Designing a minibinder against a bacterial nuclear transport factor 2 family protein

The target is a bacterial protein of the nuclear transport factor 2 family. Its binding site combines a helical surface near the N-terminus with a loop and strand from late in the chain.

Target sequence: MTESIIVRVVNQYMAAWNTADAGIRNGLLRDCWSERGNYIDPTVVLAGRDALAMHIAQVQSRRPGAKLEFMSGVDVHHNVVRFLWRLVRADGTAGETSIDFGEIGSDLKLTKIVGFFGAVPMLPK

Starting binder, 82 residues: SVAELLKKAETMGLHELGEAYKKLSPAEQKEFAENLKDPDLQFVVARMAKDNGLAGYEIGIENYKAATAGDPEKQARLKHLQ

Computed backbone of the complex, before any changes:
Amino acid sequence: MTESIIVRVVNQYMAAWNTADAGIRNGLLRDCWSERGNYIDPTVVLAGRDALAMHIAQVQSRRPGAKLEFMSGVDVHHNVVRFLWRLVRADGTAGETSIDFGEIGSDLKLTKIVGFFGAVPMLPK
Amino acid sequence: SVAELLKKAETMGLHELGEAYKKLSPAEQKEFAENLKDPDLQFVVARMAKDNGLAGYEIGIENYKAATAGDPEKQARLKHLQ
Repeated sequence: MTESIIVRVVNQYMAAWNTADAGIRNGLLRDCWSERGNYIDPTVVLAGRDALAMHIAQVQSRRPGAKLEFMSGVDVHHNVVRFLWRLVRADGTAGETSIDFGEIGSDLKLTKIVGFFGAVPMLPK
Repeated sequence: SVAELLKKAETMGLHELGEAYKKLSPAEQKEFAENLKDPDLQFVVARMAKDNGLAGYEIGIENYKAATAGDPEKQARLKHLQ
């Protein structure tokens, strides 16, 4: 079965988060993340590939041995994606399932990821 | 081998594919580029070959151009192979 190129790009993005070696991580990001790509989650707003690489290194330093794992397949339409993930810590405990939304540029690299952590809010009464 | 890599290329990680391509001889790189049929992979491999000074990028560009002739959006990607 042929996997969509966009899904393969997202898989490489996740591999970059899960790679401790900075040189290897930078190579992975170069192939899947646009130089000016923007990353946004509840804790940070980052502009550019270098900022993302530095942020990943900081997260790994604070949480040695932690990994991100997919909690869904990559849902794709047009040049936008979404997928579920969670952080699994070195001791085996897991964070809440989170969602990323992403955009793919004309260079077939991610230009944007927006993450939301944890359960979606309940409907207001 | 080139034949083995061509079979695996549709499911390999992109970094893994790039590393495998770098291990090919220049003649094998040209053979791989010539026989790679998926336009999205043609684009990715040609870009990687160009960025690393490897053989096969001209063949990849020509094949990508031909394969995407009817698709203006994919033709626009050629600017990233310059």

Every structure and binding outcome here comes from computation, and none is measured.

Below, target residues are always marked as such, and all others belong to the binder. At the start, the backbones of Ala9, Glu10 and Met12 hydrogen-bond to target Arg8, while Leu14, Asp40 and Val44 gather around target Ile5. Phe43, Arg47, Arg77 and His80 line the target's stretch from Ser106 to Lys109. Each mutant is made from, and compared with, the best design so far, called the template.

1. Q: Ala9Arg/Phe43Ile/Arg77Pro would impair recognition of the target. True?
A: True, predicted recognition is severely impaired, and the template stays. In the template, Ala9 bonds to target Arg8, Phe43 rests against target Asp107 and Leu108, and Arg77 meets that same leucine. The mutant cannot be placed reliably. Arginine near target Arg8 may be repelled, isoleucine lacks the aromatic face, and proline may distort helix 6, but these effects cannot be separated.

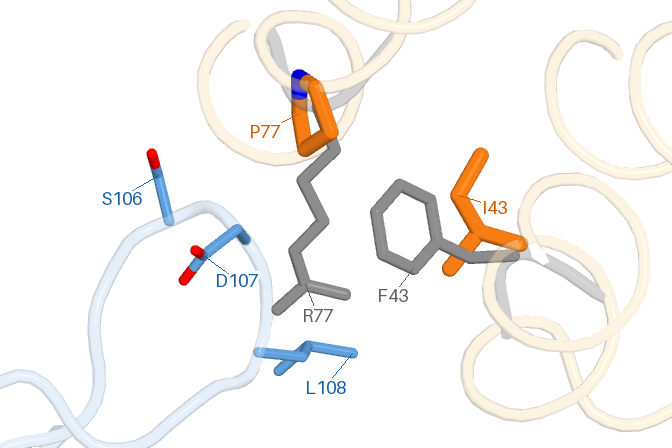
Phe43Ile and Arg77Pro are overlaid on the template near target Ser106, Asp107 and Leu108, with old side chains gray, new ones orange and target residues blue. Each close-up shows one of several predicted models, with close polar atoms joined by dashes; only those that persist from model to model count as bonds in the text.

2. Q: Would Val44Leu/Ile59Val hurt how this binder sticks to the target?
A: No, the prediction shows no real effect, so the template is retained. Val44 in helix 4 touches target Ile5, and the longer leucine also reaches target Leu108. However, Leu14 loses its contact with target Ile5, perhaps cancelling the gain. Position 59 in helix 5 makes no lasting contact either way.

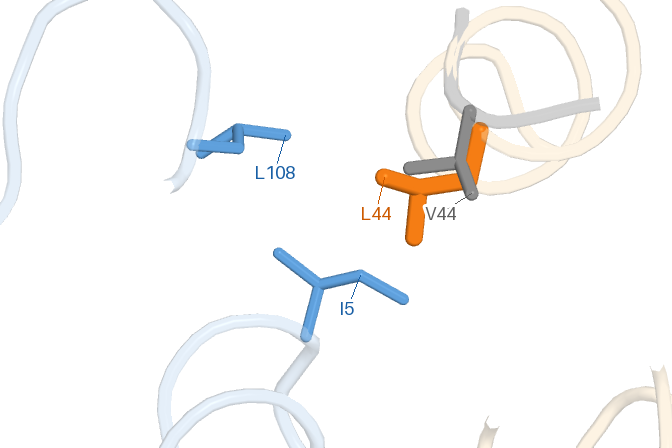
Val44Leu is shown with target Ile5 and Leu108.

3. Q: Does Met48Phe/Asn52Ser/Ile59Val bind less or more avidly than the template?
A: More avidly, by prediction, and it becomes the template. None of these positions, in helices 4 and 5, touches the target consistently before or after, and Val44 loses its packing against target Ile5. The contacts do not explain the gain.

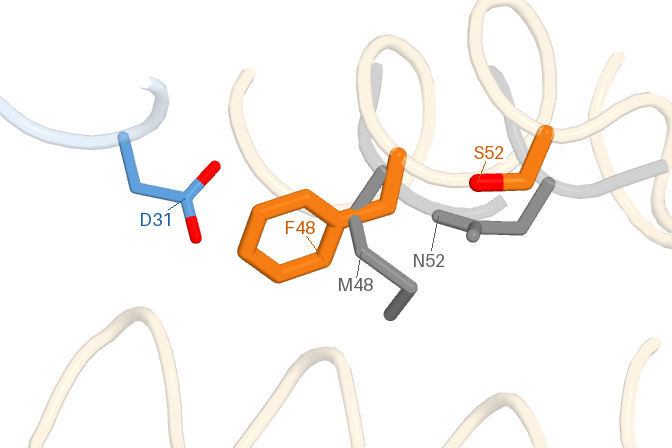
Met48Phe and Asn52Ser are shown with target Asp31.

4. Q: How does Ile61Lys/His80Phe change affinity for the target?
A: It is predicted to lower it, and is set aside. His80 in helix 6 hydrogen-bonds to target Ser106 and lies against target Asp107. Phenylalanine touches both, but its ring cannot form that bond. His15 also loses a hydrogen bond to target Asp31, while position 61 in helix 5 remains off the interface. Losing polar contacts with nothing in return may account for the decline.

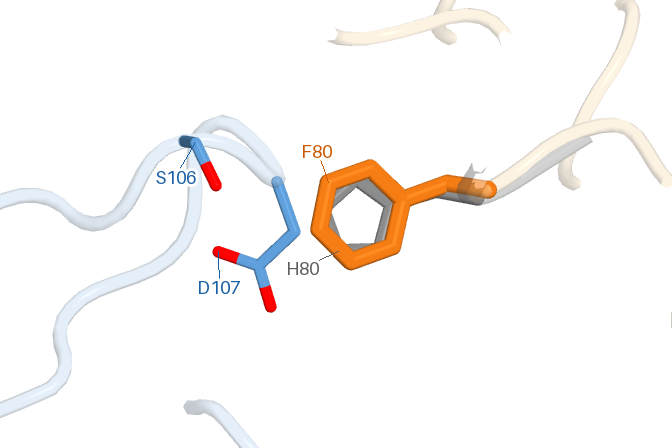
His80Phe is shown with target Ser106 and Asp107.

5. Q: In terms of binding, is Phe43Arg/Arg47Tyr/Phe48Tyr/Arg77Met an improvement or a regression?
A: A large predicted regression, so the template stands. Arg47 normally hydrogen-bonds to the backbone of target Asp107 and lies along target Lys109, despite their like charges. Phe43 and Arg77 both cover target Leu108, whereas Phe48 has no regular partner. No dependable complex emerges for the mutant, plausibly because so much of the surface facing the target's loop and strand changes at once.

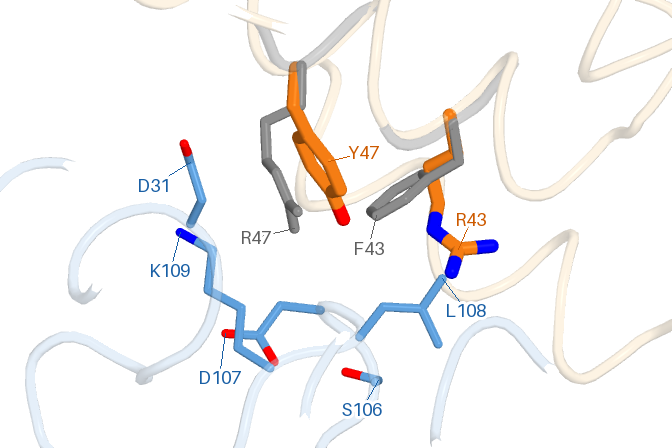
Arg47Tyr and Phe43Arg are overlaid on the template near target Asp107, Leu108 and Lys109.

6. Q: Does Gly13Glu/Phe43His/Arg47Asn/His80Tyr compromise binding relative to the template?
A: Yes, modelled binding suffers greatly, and the mutant is dropped. Gly13, in a loop, only grazes target Gln12, but Phe43, Arg47 and His80 all converge on target Asp107. The mutant's contacts are too uncertain to describe. Histidine is more polar than phenylalanine, and asparagine may be too short to replace arginine's bond to the target backbone, though neither is tested alone.

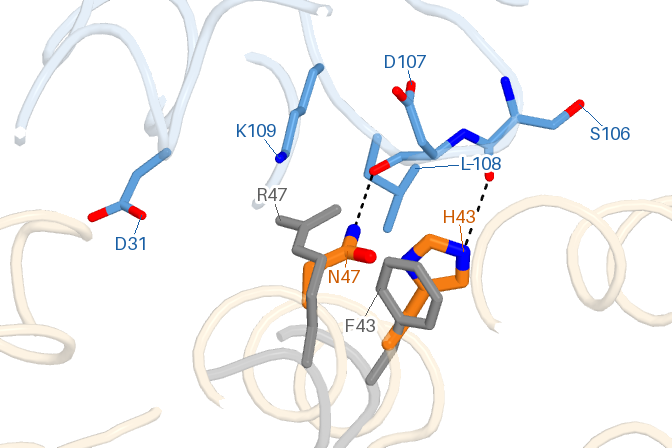
Phe43His and Arg47Asn are shown with target Asp107, Leu108 and Lys109.

7. Q: Leu14Glu/Leu41Tyr/Phe43Tyr would impair recognition of the target. True?
A: True, computed recognition falls sharply, and the template is unchanged. Leu14 in helix 2 sits against target Ile5 and Val9 and makes a backbone hydrogen bond with target Gln12. Leu41 brushes target Arg8, and Phe43 covers target Asp107 and Leu108. The mutant finds no convincing placement. Burying glutamate against aliphatic side chains is a likely cost, although either tyrosine could also crowd the interface.

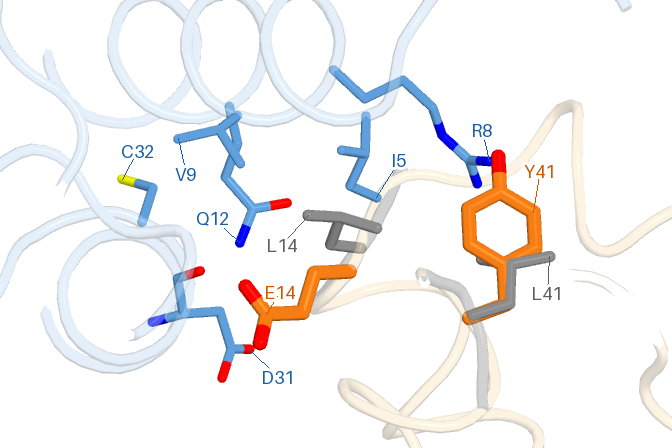
Leu14Glu and Leu41Tyr are overlaid on the template near target Ile5, Arg8, Val9 and Gln12.

8. Q: Would Ala9Ser/Leu36Val/Val59Ile/Lys79Pro hurt how this binder sticks to the target?
A: No real effect is expected, and the template stays. Ser9 keeps alanine's hydrogen bond to target Arg8, as suits a bond made through the backbone. Positions 36 and 59 remain without stable contacts, and Pro79 gives up only a glancing touch on target Ser106. Restoring Ile59 without evident cost suggests that this position matters little.

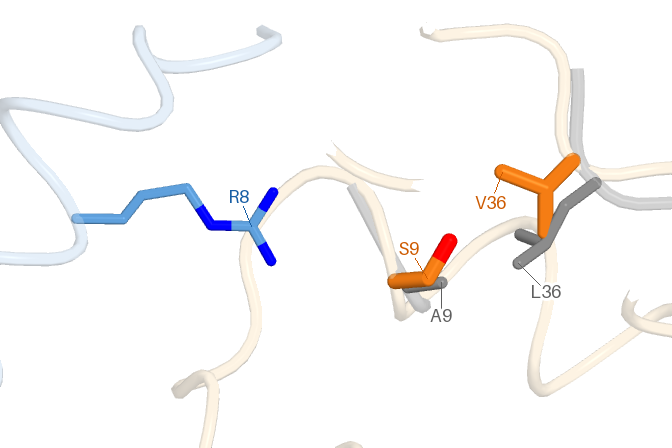
Ala9Ser and Leu36Val are shown with target Arg8.

9. Q: Does Ala9Lys/Arg77Pro bind less or more avidly than the template?
A: Far less avidly, by prediction, so it is discarded. With no reliable complex, neither the bond from position 9 to target Arg8 nor the contact from position 77 to target Leu108 can be confirmed. As in mutant 1, a positive side chain at 9 accompanies proline at 77. Charge repulsion, helix distortion or both could be responsible, even with Phe43 intact.

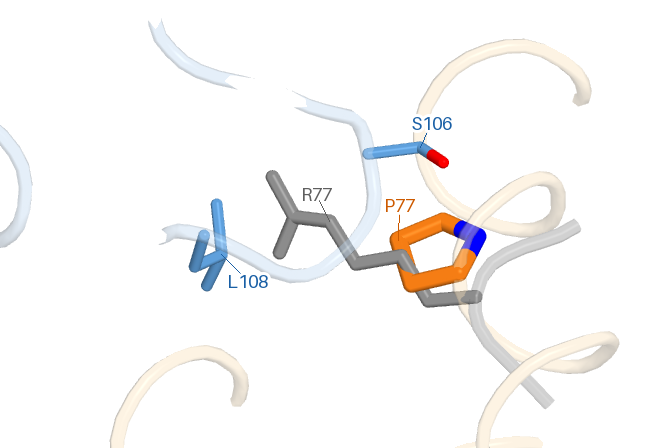
Arg77Pro is shown with target Ser106 and Leu108.

10. Q: How does Ala20Glu/His80Leu change affinity for the target?
A: It lowers the predicted affinity, and the template holds. Leu80 still touches target Asp107 but lacks histidine's hydrogen bond to target Ser106. Glu73 also loses its bond to target Asn79, while position 20 in helix 2 has no steady partner in either form. As in mutant 4, uncompensated polar losses are a plausible cause.

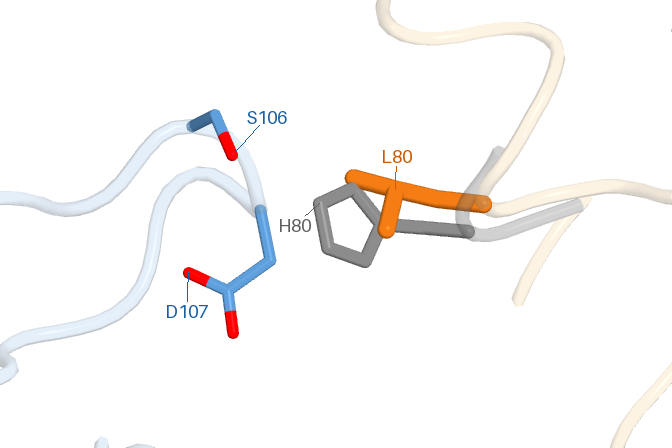
His80Leu is shown with target Ser106 and Asp107.

11. Q: In terms of binding, is Gly13Leu/Leu14Ile/Ala55Pro/His80Leu an improvement or a regression?
A: A steep regression in the model, and it is not kept. The substitutions involve Gly13 beside target Gln12, Leu14 on target Ile5 and Val9, His80 at target Ser106 and Asp107, and Ala55 in a loop off the interface. How the mutant would dock is unresolved. It fares worse than mutant 10, which shares His80Leu, so added bulk at 13, altered branching at 14 or a stiffer loop at 55 may contribute.

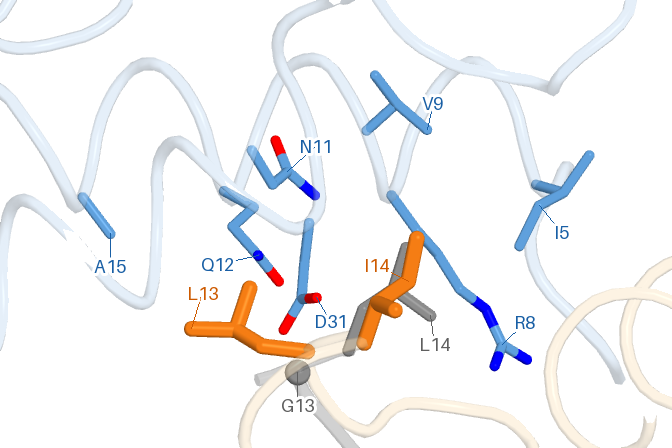
Leu14Ile and Gly13Leu are shown with target Ile5, Arg8, Val9 and Gln12.

12. Q: Does Glu10Gln/Met12Gln/Glu73Tyr/His80Glu compromise binding relative to the template?
A: Yes, it is predicted to compromise it badly, and the template remains. Glu10 and Met12 hold target Arg8 through their backbones, Glu73 bonds to target Asn79, and His80 bonds to target Ser106. The mutant has no trustworthy bound arrangement. Glutamate at 80 may repel target Asp107, and the glutamines might reshape the binder's loop, but no single cause is isolated.

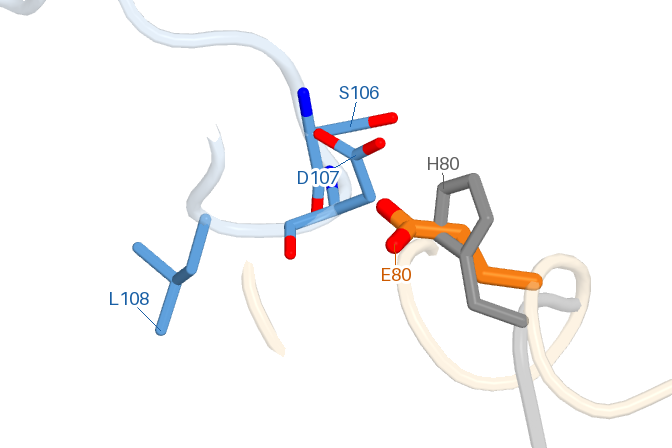
His80Glu is overlaid on the template near target Ser106, Asp107 and Leu108.

13. Q: Asp40Leu/Arg47Val would impair recognition of the target. True?
A: True, recognition is expected to be much poorer, so neither substitution is kept. In the template's helix 4, Asp40 leans on target Ile5, and Arg47 reaches target Asp107 and Lys109. The mutant cannot be positioned with confidence. Valine cannot supply arginine's hydrogen bond, and both substitutions remove a charge, so the added hydrophobicity seems a poor exchange here.

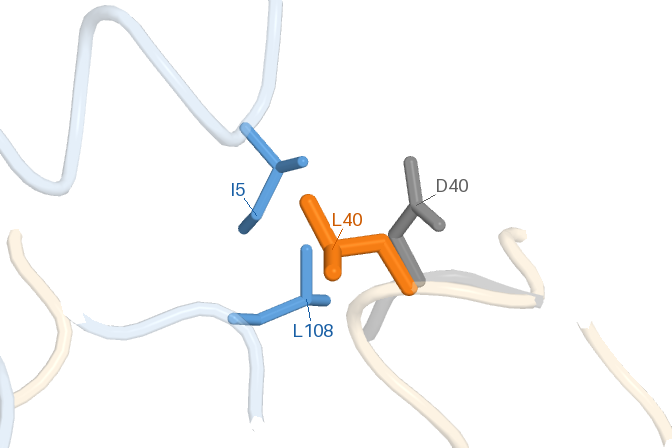
Asp40Leu is overlaid on the template near target Ile5 and Leu108.

14. Q: Would Gly13Pro/Val44Leu/Glu58Lys/His80Phe hurt how this binder sticks to the target?
A: No, it is predicted to help greatly, and it becomes the template. Where Val44 only skims target Ile5, Leu44 fits against both target Ile5 and Leu108. Phe80 keeps the contact with target Asp107 but gives up the bond to target Ser106. Pro13 loses glycine's faint touch on target Gln12, and position 58 stays off the interface. Elsewhere, Leu41 now meets target Ile5, Ser52 hydrogen-bonds to target Arg30, and Arg77 bonds to the backbone of target Ser106, perhaps making up for the histidine. Leu14 lets go of target Ile5 and Gln12, and His15 leaves target Gly27. Since mutants 2 and 4 carry Val44Leu and His80Phe respectively without a gain, the benefit probably depends on the combination or on the other substitutions, with proline possibly stiffening the loop.

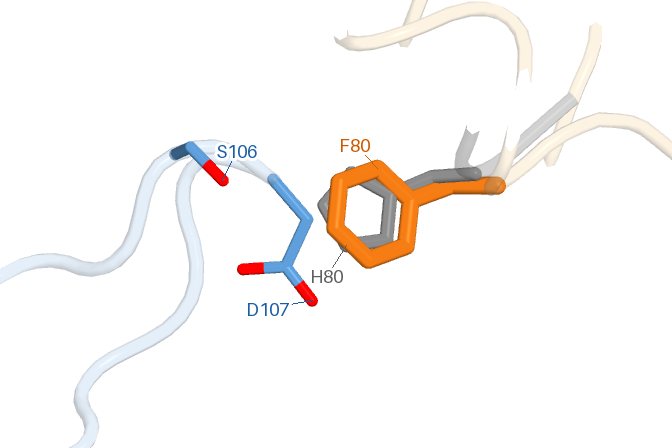
His80Phe is shown with target Ser106 and Asp107.

15. Q: Does Asp40Val/Leu41Tyr bind less or more avidly than the template?
A: Much less avidly in the model, and the template stays. Asp40 by now hydrogen-bonds to target Thr2 and touches target Ile5 and Leu108, with Leu41 also against that isoleucine. No credible complex is found for the mutant. Valine's side chain cannot hydrogen-bond, and tyrosine may be too large. Mutants 7 and 13 fit either explanation without separating them.

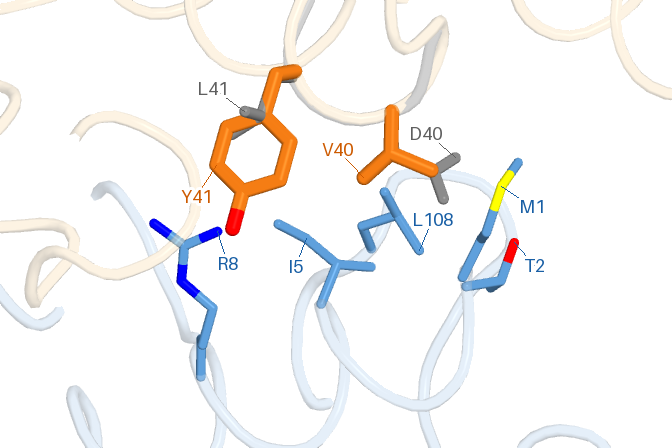
Asp40Val and Leu41Tyr are overlaid on the template near target Thr2, Ile5, Arg8 and Leu108.

16. Q: How does His15Tyr/Ile61Lys change affinity for the target?
A: It is predicted to raise it, and both substitutions are carried forward. Tyr15 in helix 2 keeps histidine's backbone hydrogen bond to target Gln12 and its packing against target Leu28, and the larger ring also reaches target Ala15. Position 61 has no lasting contact before or after. The extra packing is a plausible cause, though tyrosine is not tested alone.

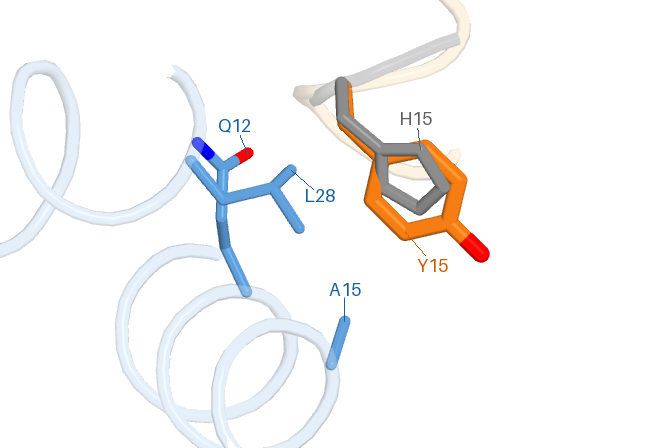
His15Tyr is shown with target Gln12, Ala15 and Leu28.

Mutant 16 is the best design overall, with a confidently modelled interface and far better predicted binding than the start. It carries Gly13Pro/His15Tyr/Val44Leu/Met48Phe/Asn52Ser/Glu58Lys/Ile59Val/Ile61Lys/His80Phe.

Final sequence: SVAELLKKAETMPLYELGEAYKKLSPAEQKEFAENLKDPDLQFLVARFAKDSGLAGYKVGKENYKAATAGDPEKQARLKFLQ

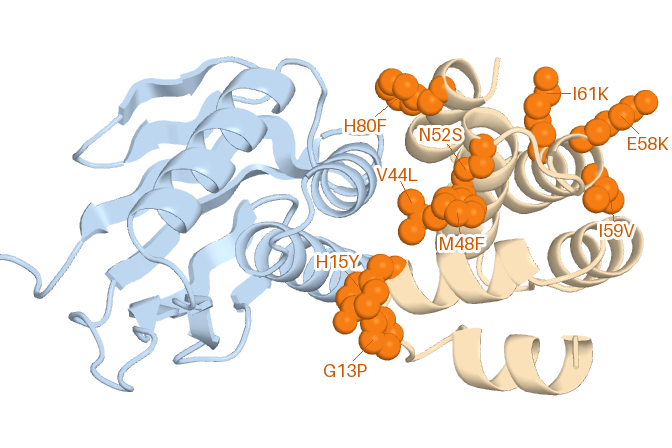
The final complex shows the target in pale blue and the binder in pale orange, with side chains that differ from the start as orange spheres.

Against this target, the predictions favor a hydrophobic center made of leucines: Leu14 against target Arg8 and Val9, Leu41 against target Ile5, and Leu44 spanning target Ile5 and Leu108. Aromatic rings flank it, with Tyr15 on target Ala15 and Leu28, and Phe43 and Phe80 on target Asp107.

They also favor hydrogen bonds around that center. The binder's backbone at 9, 10 and 12 holds target Arg8, the short polar Asp40 and Ser52 meet target Thr2 and Arg30 respectively, and the long Arg47 and Arg77 reach the target's backbone at Asp107 and Ser106.

The predictions disfavor mutants with positive charge at 9 alongside proline at 77, glutamate at 14 or 80, aliphatic residues at 40, tyrosine at 41, or replacements for Phe43 and Arg47. Giving up His80 is favored only where another residue bonds to target Ser106. Because every mutant combines substitutions, these preferences are inferences about positions acting together.